Q: How can an antibody fit a surface where acidic side chains lie beside an exposed nonpolar patch? That is the problem posed by this DUF3846 domain-containing protein.

Target: MTTLRGVLISEDSQVSIIEDPVTSEAGKLGVLYQRLACHSVDRVELTEGVDLWVDDEGLIASRPFNHLATTFALAQGRPTMIFGHALVLGFNDEGETLPLDIDRTGRVAHTLGVSRQMLTRLAGVTRL

Starting Fv: VH: QVQLVQSGSELKKPGASVKVSCKASGYNFRYNRIHWVRQAPGQGLEWMGWIKTDTGRTTYADDFKGRFVFSLDTSVSTAYLQISSLKAEDTAVYYCARGYGTNSPFAYWGQGTLVTVSS VL: DIVMTQSPLSLPVTPGEPASISCKSSQSLLPPGPPHNLLAWYLQKPGQSPQLLIYWESIRYSGVPDRFSGSGSGTDFTLKISRVEAEDVGVYYCKQDYSLPAFGQGTKLEIK

Structure prediction before any mutation:
Amino acid sequence: MTTLRGVLISEDSQVSIIEDPVTSEAGKLGVLYQRLACHSVDRVELTEGVDLWVDDEGLIASRPFNHLATTFALAQGRPTMIFGHALVLGFNDEGETLPLDIDRTGRVAHTLGVSRQMLTRLAGVTRL
Amino acid sequence: QVQLVQSGSELKKPGASVKVSCKASGYNFRYNRIHWVRQAPGQGLEWMGWIKTDTGRTTYADDFKGRFVFSLDTSVSTAYLQISSLKAEDTAVYYCARGYGTNSPFAYWGQGTLVTVSS
Amino acid sequence: DIVMTQSPLSLPVTPGEPASISCKSSQSLLPPGPPHNLLAWYLQKPGQSPQLLIYWESIRYSGVPDRFSGSGSGTDFTLKISRVEAEDVGVYYCKQDYSLPAFGQGTKLEIK
Repeated sequence: MTTLRGVLISEDSQVSIIEDPVTSEAGKLGVLYQRLACHSVDRVELTEGVDLWVDDEGLIASRPFNHLATTFALAQGRPTMIFGHALVLGFNDEGETLPLDIDRTGRVAHTLGVSRQMLTRLAGVTRL
Repeated sequence: QVQLVQSGSELKKPGASVKVSCKASGYNFRYNRIHWVRQAPGQGLEWMGWIKTDTGRTTYADDFKGRFVFSLDTSVSTAYLQISSLKAEDTAVYYCARGYGTNSPFAYWGQGTLVTVSS
Repeated sequence: DIVMTQSPLSLPVTPGEPASISCKSSQSLLPPGPPHNLLAWYLQKPGQSPQLLIYWESIRYSGVPDRFSGSGSGTDFTLKISRVEAEDVGVYYCKQDYSLPAFGQGTKLEIK
């Protein structure tokens, strides 16, 4: 049994760390379907050895716009809109999905915390 | 640096087959999908479909269901377009392209492959 | 099934003057939530592959000169070049990114 650790960016802009038990590669896909609440997934290439997993059909399924995940990808030079939940995971050189290591988990969660604060401040200024 | 490098031009007779390659470098090929785009001489761009590079799943635009087949060789980071039973109207430049995810613009393009079909 | 319609199909321009290209979609390209339409513009210079100019209706891609701008209202989109230069010659395409991709027919910009 292995624990799949990642950072979940929920469609309502909440950031949480997941640690889900898995017993197989098929179990990893099951975690993706469960956490992303979808049946078809895609991945967005991020920098420094992490992937962002998303609902492949989020827009046509009318999932909420994920402002925080979209901003996170854009800040890394990946202009793509994300609808629904998003999950940050690790990978190895062979493209296997891996648990996000503790250092990367901390850095990703910190970066998302800062980005969330900035979005809140901008929304406040925009309303004024 | 992301690059998509395509195979060279092809001259074929009607009824033959052709296989165009698109070799990716500068990123991990398992990301996203490779799109194929046709441009007949003097004409506009036509989206043909995509192949997901991690699963091999395909989607074809309606006009390209049948004789057009997308495939992969992930060991050499290469996507392929195969066109069977070539017709004169298949004469075109064929491009591969990629973006950053679903509903994303095409930021990277191959240089194009001219396929000429004549008797 | 989204159809993209460009006009004009041919646009001769005097160097240093502005140019404006229209693109219309058969349905909305505005997803719920963000204030951006999923509409991109590409330039294909003579003998070259298309290159991305504008994405999300109005955002310039990296390295694109600021004389290029995009805008839109409803299903009507416009690409503007404030001062046309010789290097801007080519065919301009709009493309929707909302669903299965679809290009406009193209607008050939020429220096007269």

A: It has to offer polar partners to one region and close packing to the other. Structures and outcomes here all come from computation, not measurement. Numbering is sequential along each chain, HC and LC mark the antibody's heavy and light chains, and each mutant is compared with the incumbent, the best design so far.

Q: LC Tyr98, in CDR-L3, packs against target Leu59. Is predicted binding up, down or flat after Tyr98Phe?

A: Flat, so the starting design stays. Phenylalanine keeps the contact, suggesting that the hydroxyl adds little.

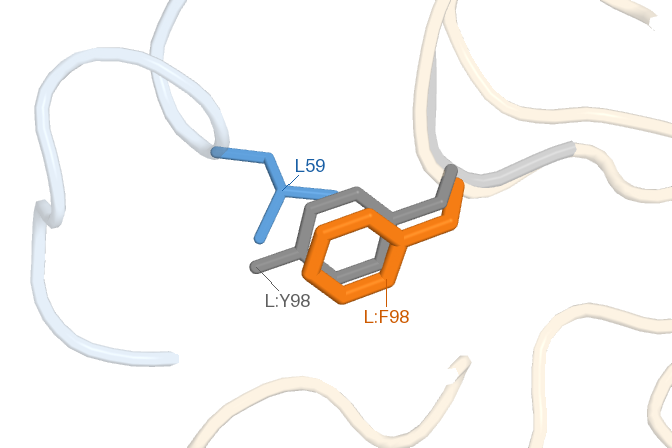
LC Tyr98Phe beside target Leu59, with the old side chain gray, the new one orange and target residues blue. In every panel, a dashed line is a polar contact in that particular model; the description keeps to bonds found in a majority of the models.

Q: LC Glu57, in CDR-L2, has no steady target contact. Does Glu57Asp weaken the modelled interaction?

A: No, it tightens, and this mutant becomes the incumbent. The shorter aspartate makes no steady contact either, and HC Tyr31 loses its packing on target Val44. The contacts do not explain the gain.

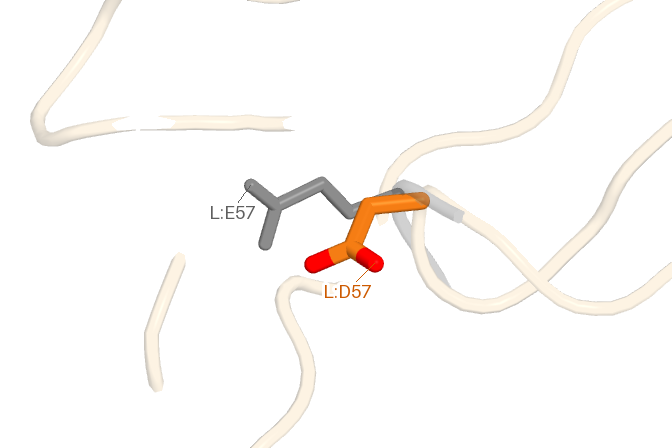
LC Glu57Asp, with no target residue near enough to draw.

Q: LC Leu38, in CDR-L1, rests on target Met81. What is Leu38Val expected to do to binding?

A: It leaves it about the same, and leucine stays. Valine still reaches Met81, so a shorter side chain seems sufficient.

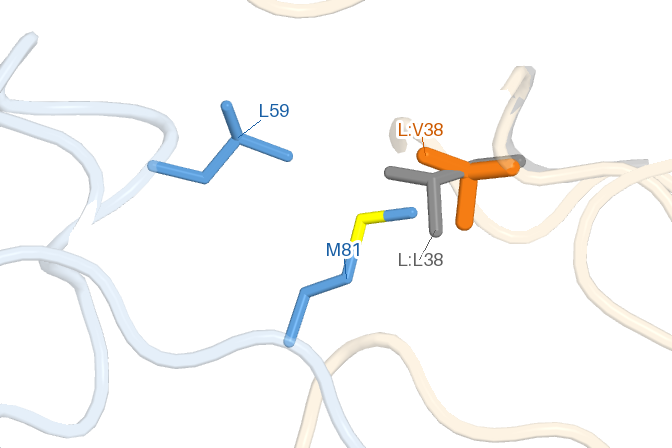
LC Leu38Val with target Leu59 and Met81.

Q: HC Asn28, in CDR-H1, grazes target Gly95, and LC His36, in CDR-L1, grazes target Met81. Does a mutant with HC Asn28Ser and LC His36Asn retain less predicted affinity?

A: No, it holds more, and both replacements join the incumbent. HC Ser28 hydrogen-bonds to target Arg43 and Glu45, reaching the latter through its backbone too. HC Tyr31 leaves target Glu45 and Asp51, packs on Val41 and Trp53, and forms a backbone-to-backbone hydrogen bond with Arg43. LC Asn36 still only brushes Met81. A better seating of CDR-H1 along the target strand is a plausible cause, but neither replacement is tested alone.

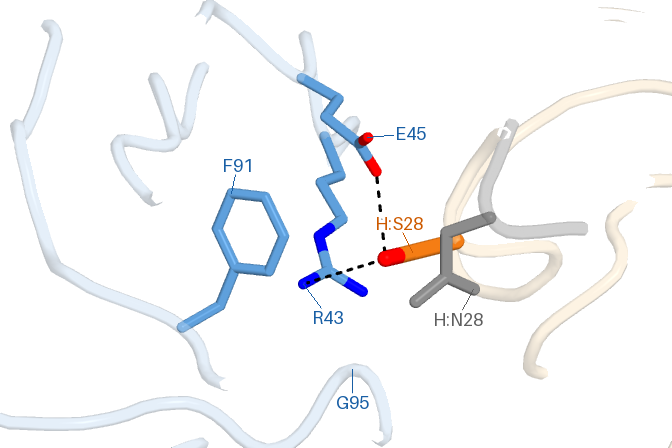
HC Asn28Ser with target Arg43, Glu45, Phe91 and Gly95.

Q: HC Thr102, in CDR-H3, hydrogen-bonds to target Asp42 and Asp56. Which way does predicted binding go with Thr102Ile?

A: Down, so threonine stays. Isoleucine keeps the backbone bond to Asp42 but merely packs against Asp56. The lost hydroxyl, the extra bulk among carboxylates, or both could be responsible.

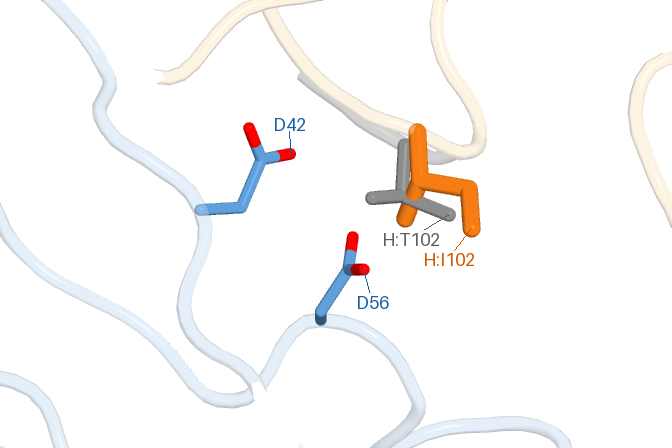
HC Thr102Ile with target Asp42 and Asp56.

Q: HC Tyr31 now lies against target Val41, Arg43 and Trp53. Does Tyr31Lys weaken the interaction in the prediction?

A: Yes, and it is dropped. Lysine forms a salt bridge with target Asp51 and packs on Glu45 and Phe91, but brings its positive charge close to Arg43. The Val41 and Trp53 contacts vanish, as do the hydrogen bonds from HC residues 31 and 32 to the Arg43 backbone. The salt bridge apparently cannot make up for this.

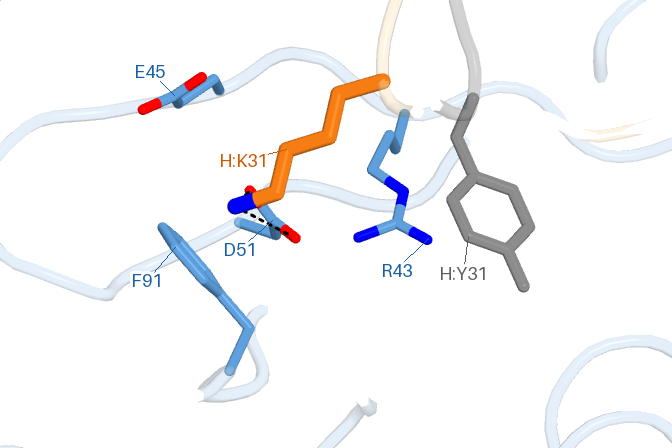
HC Tyr31Lys with target Arg43, Glu45, Asp51 and Phe91, the old binder overlaid on the new pose.

Q: HC Ser28 bonds to target Arg43 and Glu45. Explain the computed effect of Ser28Thr.

A: Binding is essentially unchanged, and serine stays. Threonine preserves the hydrogen bonds and adds packing on target Arg43 and Gly95. The shared hydroxyl probably matters more than the added methyl.

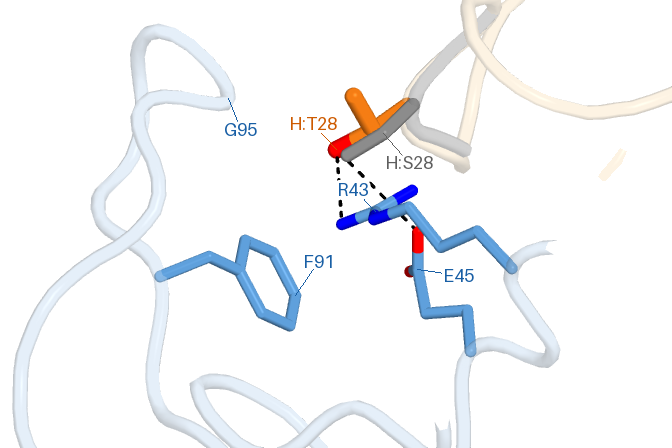
HC Ser28Thr with target Arg43, Glu45, Phe91 and Gly95.

Q: HC Tyr27, in CDR-H1, just brushes target Glu45, as HC Asp54, in CDR-H2, does target Val41. Is predicted affinity lower with Tyr27Phe and Asp54Glu together?

A: Yes, and neither is kept. Phe27 remains marginal, and Glu54 has no steady contact. HC Lys52 gains a hydrogen bond to target Ser40, while HC Asn32 loses its bond to the target Arg43 backbone. That loss may matter, but it cannot be assigned to either replacement.

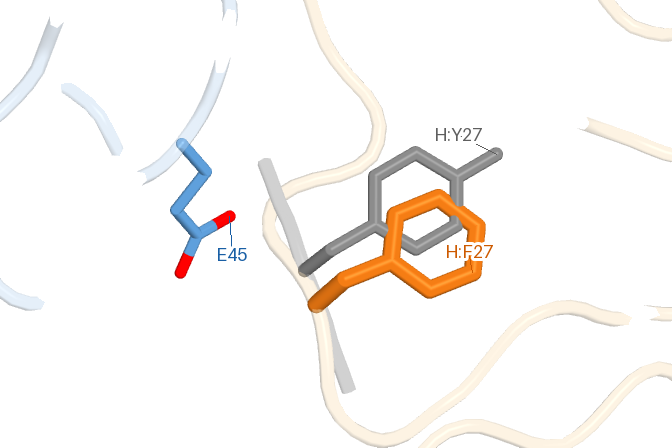
HC Tyr27Phe beside target Glu45.

Q: LC Asn36 makes only glancing contact with target Met81. Up, down or flat for modelled binding after Asn36Gly?

A: Flat, and asparagine stays. Glycine is just as peripheral, though LC Pro31 and Pro34 gain packing on target Leu59 and Phe83, respectively. This side chain seems to contribute little.

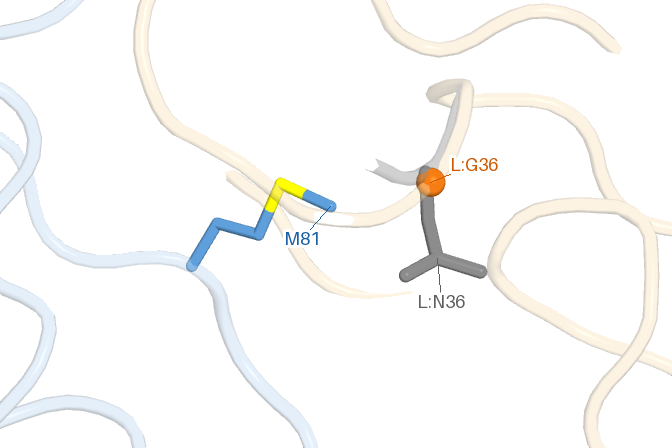
LC Asn36Gly beside target Met81.

Q: HC Thr102 bonds to target Asp42 and Asp56, and LC Leu38 packs on target Met81. Do HC Thr102Val and LC Leu38Glu together loosen the predicted interaction?

A: No, it is essentially unaffected, and the incumbent stands. Valine keeps the backbone bond to Asp42 and packs on Asp56, glutamate still packs on Met81, and LC Pro31 gains contact with target Leu59. Valine also lacks a hydroxyl, so isoleucine's problem may be size, although the LC replacement could be masking a cost.

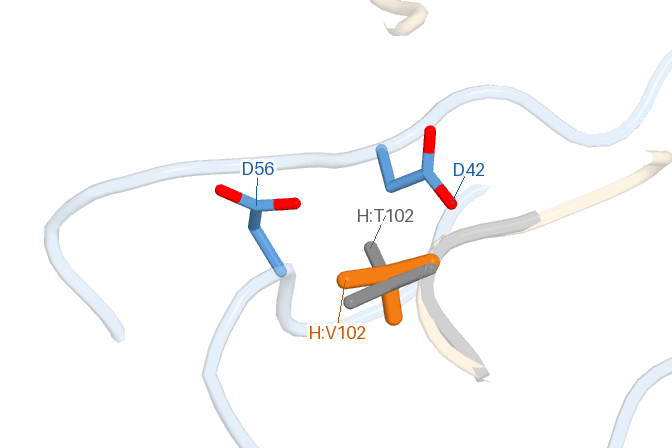
HC Thr102Val with target Asp42 and Asp56.

Q: HC Arg57, in CDR-H2, forms a salt bridge with target Glu57, and HC Tyr100, in CDR-H3, packs on target Arg78 and Pro79. What do Arg57Leu and Tyr100Leu together do to predicted binding?

A: They impair it and are discarded. The salt bridge disappears, while Leu100 keeps both packing partners and HC Thr102 adds packing on target Asp56. Either the missing charge or the missing flat ring could explain the decline.

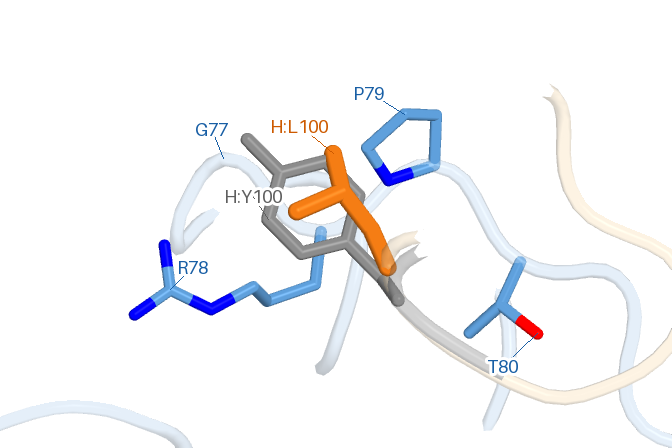
HC Tyr100Leu with target Gly77, Arg78, Pro79 and Thr80.

Q: HC Ser104, in CDR-H3, hydrogen-bonds to the backbone of target Pro79 and touches Thr80. Does Ser104Lys retain less computed affinity?

A: Yes, so serine stays. Lysine still touches Thr80 but loses the hydrogen bond, and LC Tyr55 loses contact with target Leu74. A long side chain probably fits poorly where a small hydroxyl can reach the backbone.

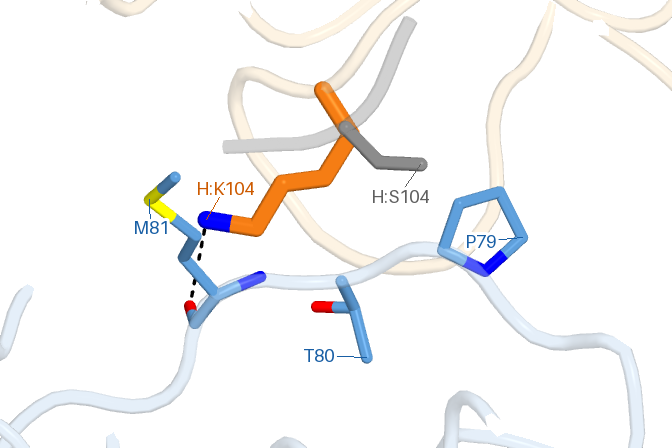
HC Ser104Lys with target Pro79, Thr80 and Met81.

Q: Back to HC Arg57 and its bridge to target Glu57: does Arg57Gln alone send predicted binding up, down or nowhere?

A: It stays about level, and arginine remains. Glutamine has no steady contact, while HC Arg30 gains a salt bridge with target Asp51 and packs near the like-charged Arg43. The original bridge looks dispensable, which casts suspicion on Tyr100Leu in the earlier pair without proving it responsible.

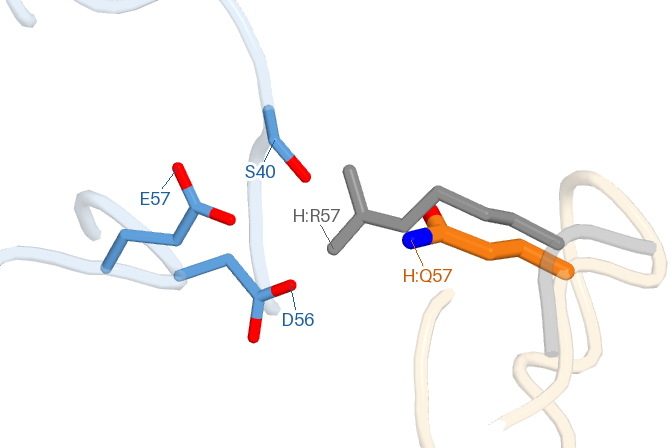
HC Arg57Gln with target Ser40, Asp56 and Glu57.

Q: HC Arg33, in CDR-H1, forms a salt bridge with target Asp56, and HC Tyr100 covers target Arg78 and Pro79. Do Arg33Ala and Tyr100Ile together weaken the modelled interaction?

A: Yes, greatly, and both are rejected. Alanine has no steady contact, isoleucine keeps the tyrosine's partners, and HC Tyr31 loses target Val41. Removing a positive partner from Asp56 is a likely cost, but the lost ring may share the blame.

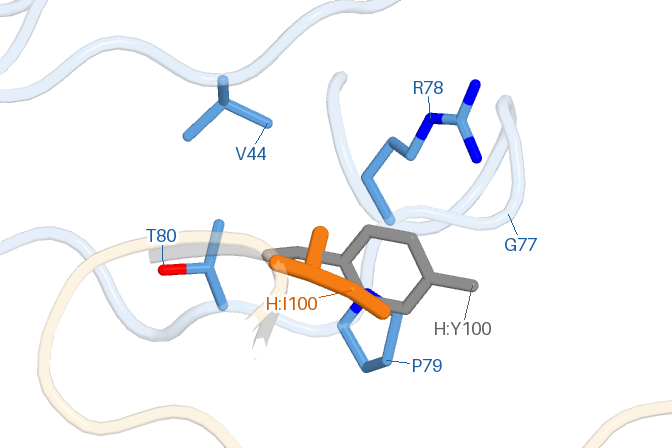
HC Tyr100Ile with target Val44, Gly77, Arg78, Pro79 and Thr80.

Q: What does HC Tyr100Phe alone, at that same contact with target Arg78 and Pro79, do to expected binding?

A: It leaves it about unchanged, and tyrosine stays. Phenylalanine packs on both residues, suggesting that the ring suffices without its hydroxyl.

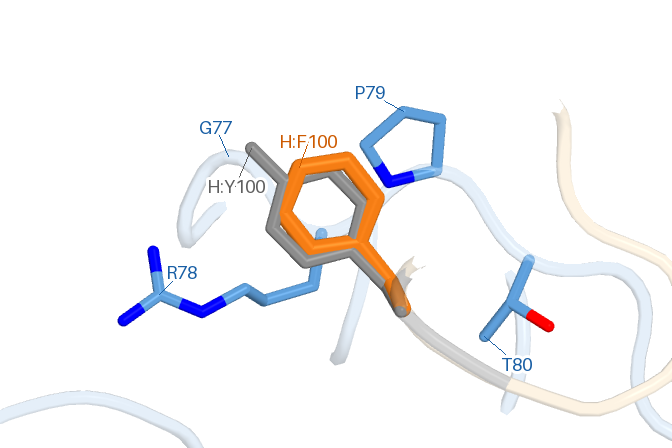
HC Tyr100Phe with target Gly77, Arg78, Pro79 and Thr80.

Q: Which design is best overall?

A: The one carrying LC Glu57Asp, HC Asn28Ser and LC His36Asn. It is predicted to bind far better than the start, with a confidently modelled interface.

Final Fv: VH: QVQLVQSGSELKKPGASVKVSCKASGYSFRYNRIHWVRQAPGQGLEWMGWIKTDTGRTTYADDFKGRFVFSLDTSVSTAYLQISSLKAEDTAVYYCARGYGTNSPFAYWGQGTLVTVSS VL: DIVMTQSPLSLPVTPGEPASISCKSSQSLLPPGPPNNLLAWYLQKPGQSPQLLIYWDSIRYSGVPDRFSGSGSGTDFTLKISRVEAEDVGVYYCKQDYSLPAFGQGTKLEIK

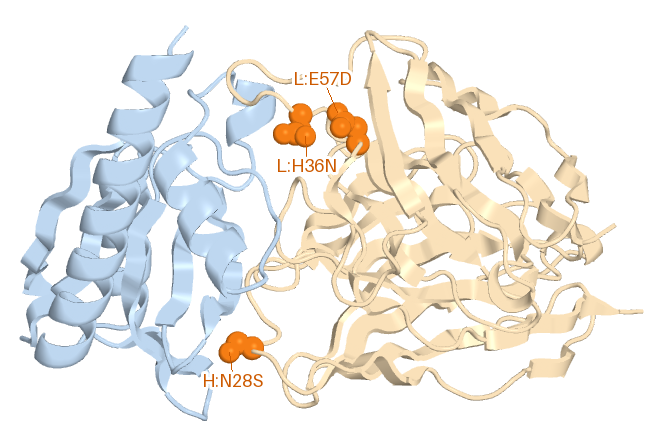
The final complex, with the target pale blue, the binder pale orange and side chains that differ from the start as orange spheres.

Q: What does this target want from a binder?

A: The predictions favor a small hydroxyl at HC 28 for target Arg43 and Glu45, tyrosine at HC 31 against target Val41 and Trp53, and hydrogen bonds to the Arg43 backbone. Around target Asp42 and Asp56, they favor a compact residue at HC 102 and keeping the positive HC Arg33 and Lys52, though neither of those is varied alone. Target Pro79 appears to suit an aromatic ring at HC 100 and serine at HC 104.

LC Pro31, Pro34, Tyr55 and Trp56 cover the nonpolar patch around target Leu74, Met81 and Phe83, while LC 36, 38 and 98 tolerate the changes tried. Aspartate is preferred at LC 57 for reasons that remain unclear. The predictions argue against lysine at HC 31 or 104, isoleucine at HC 102, and especially losing HC Arg33 and the HC 100 ring together.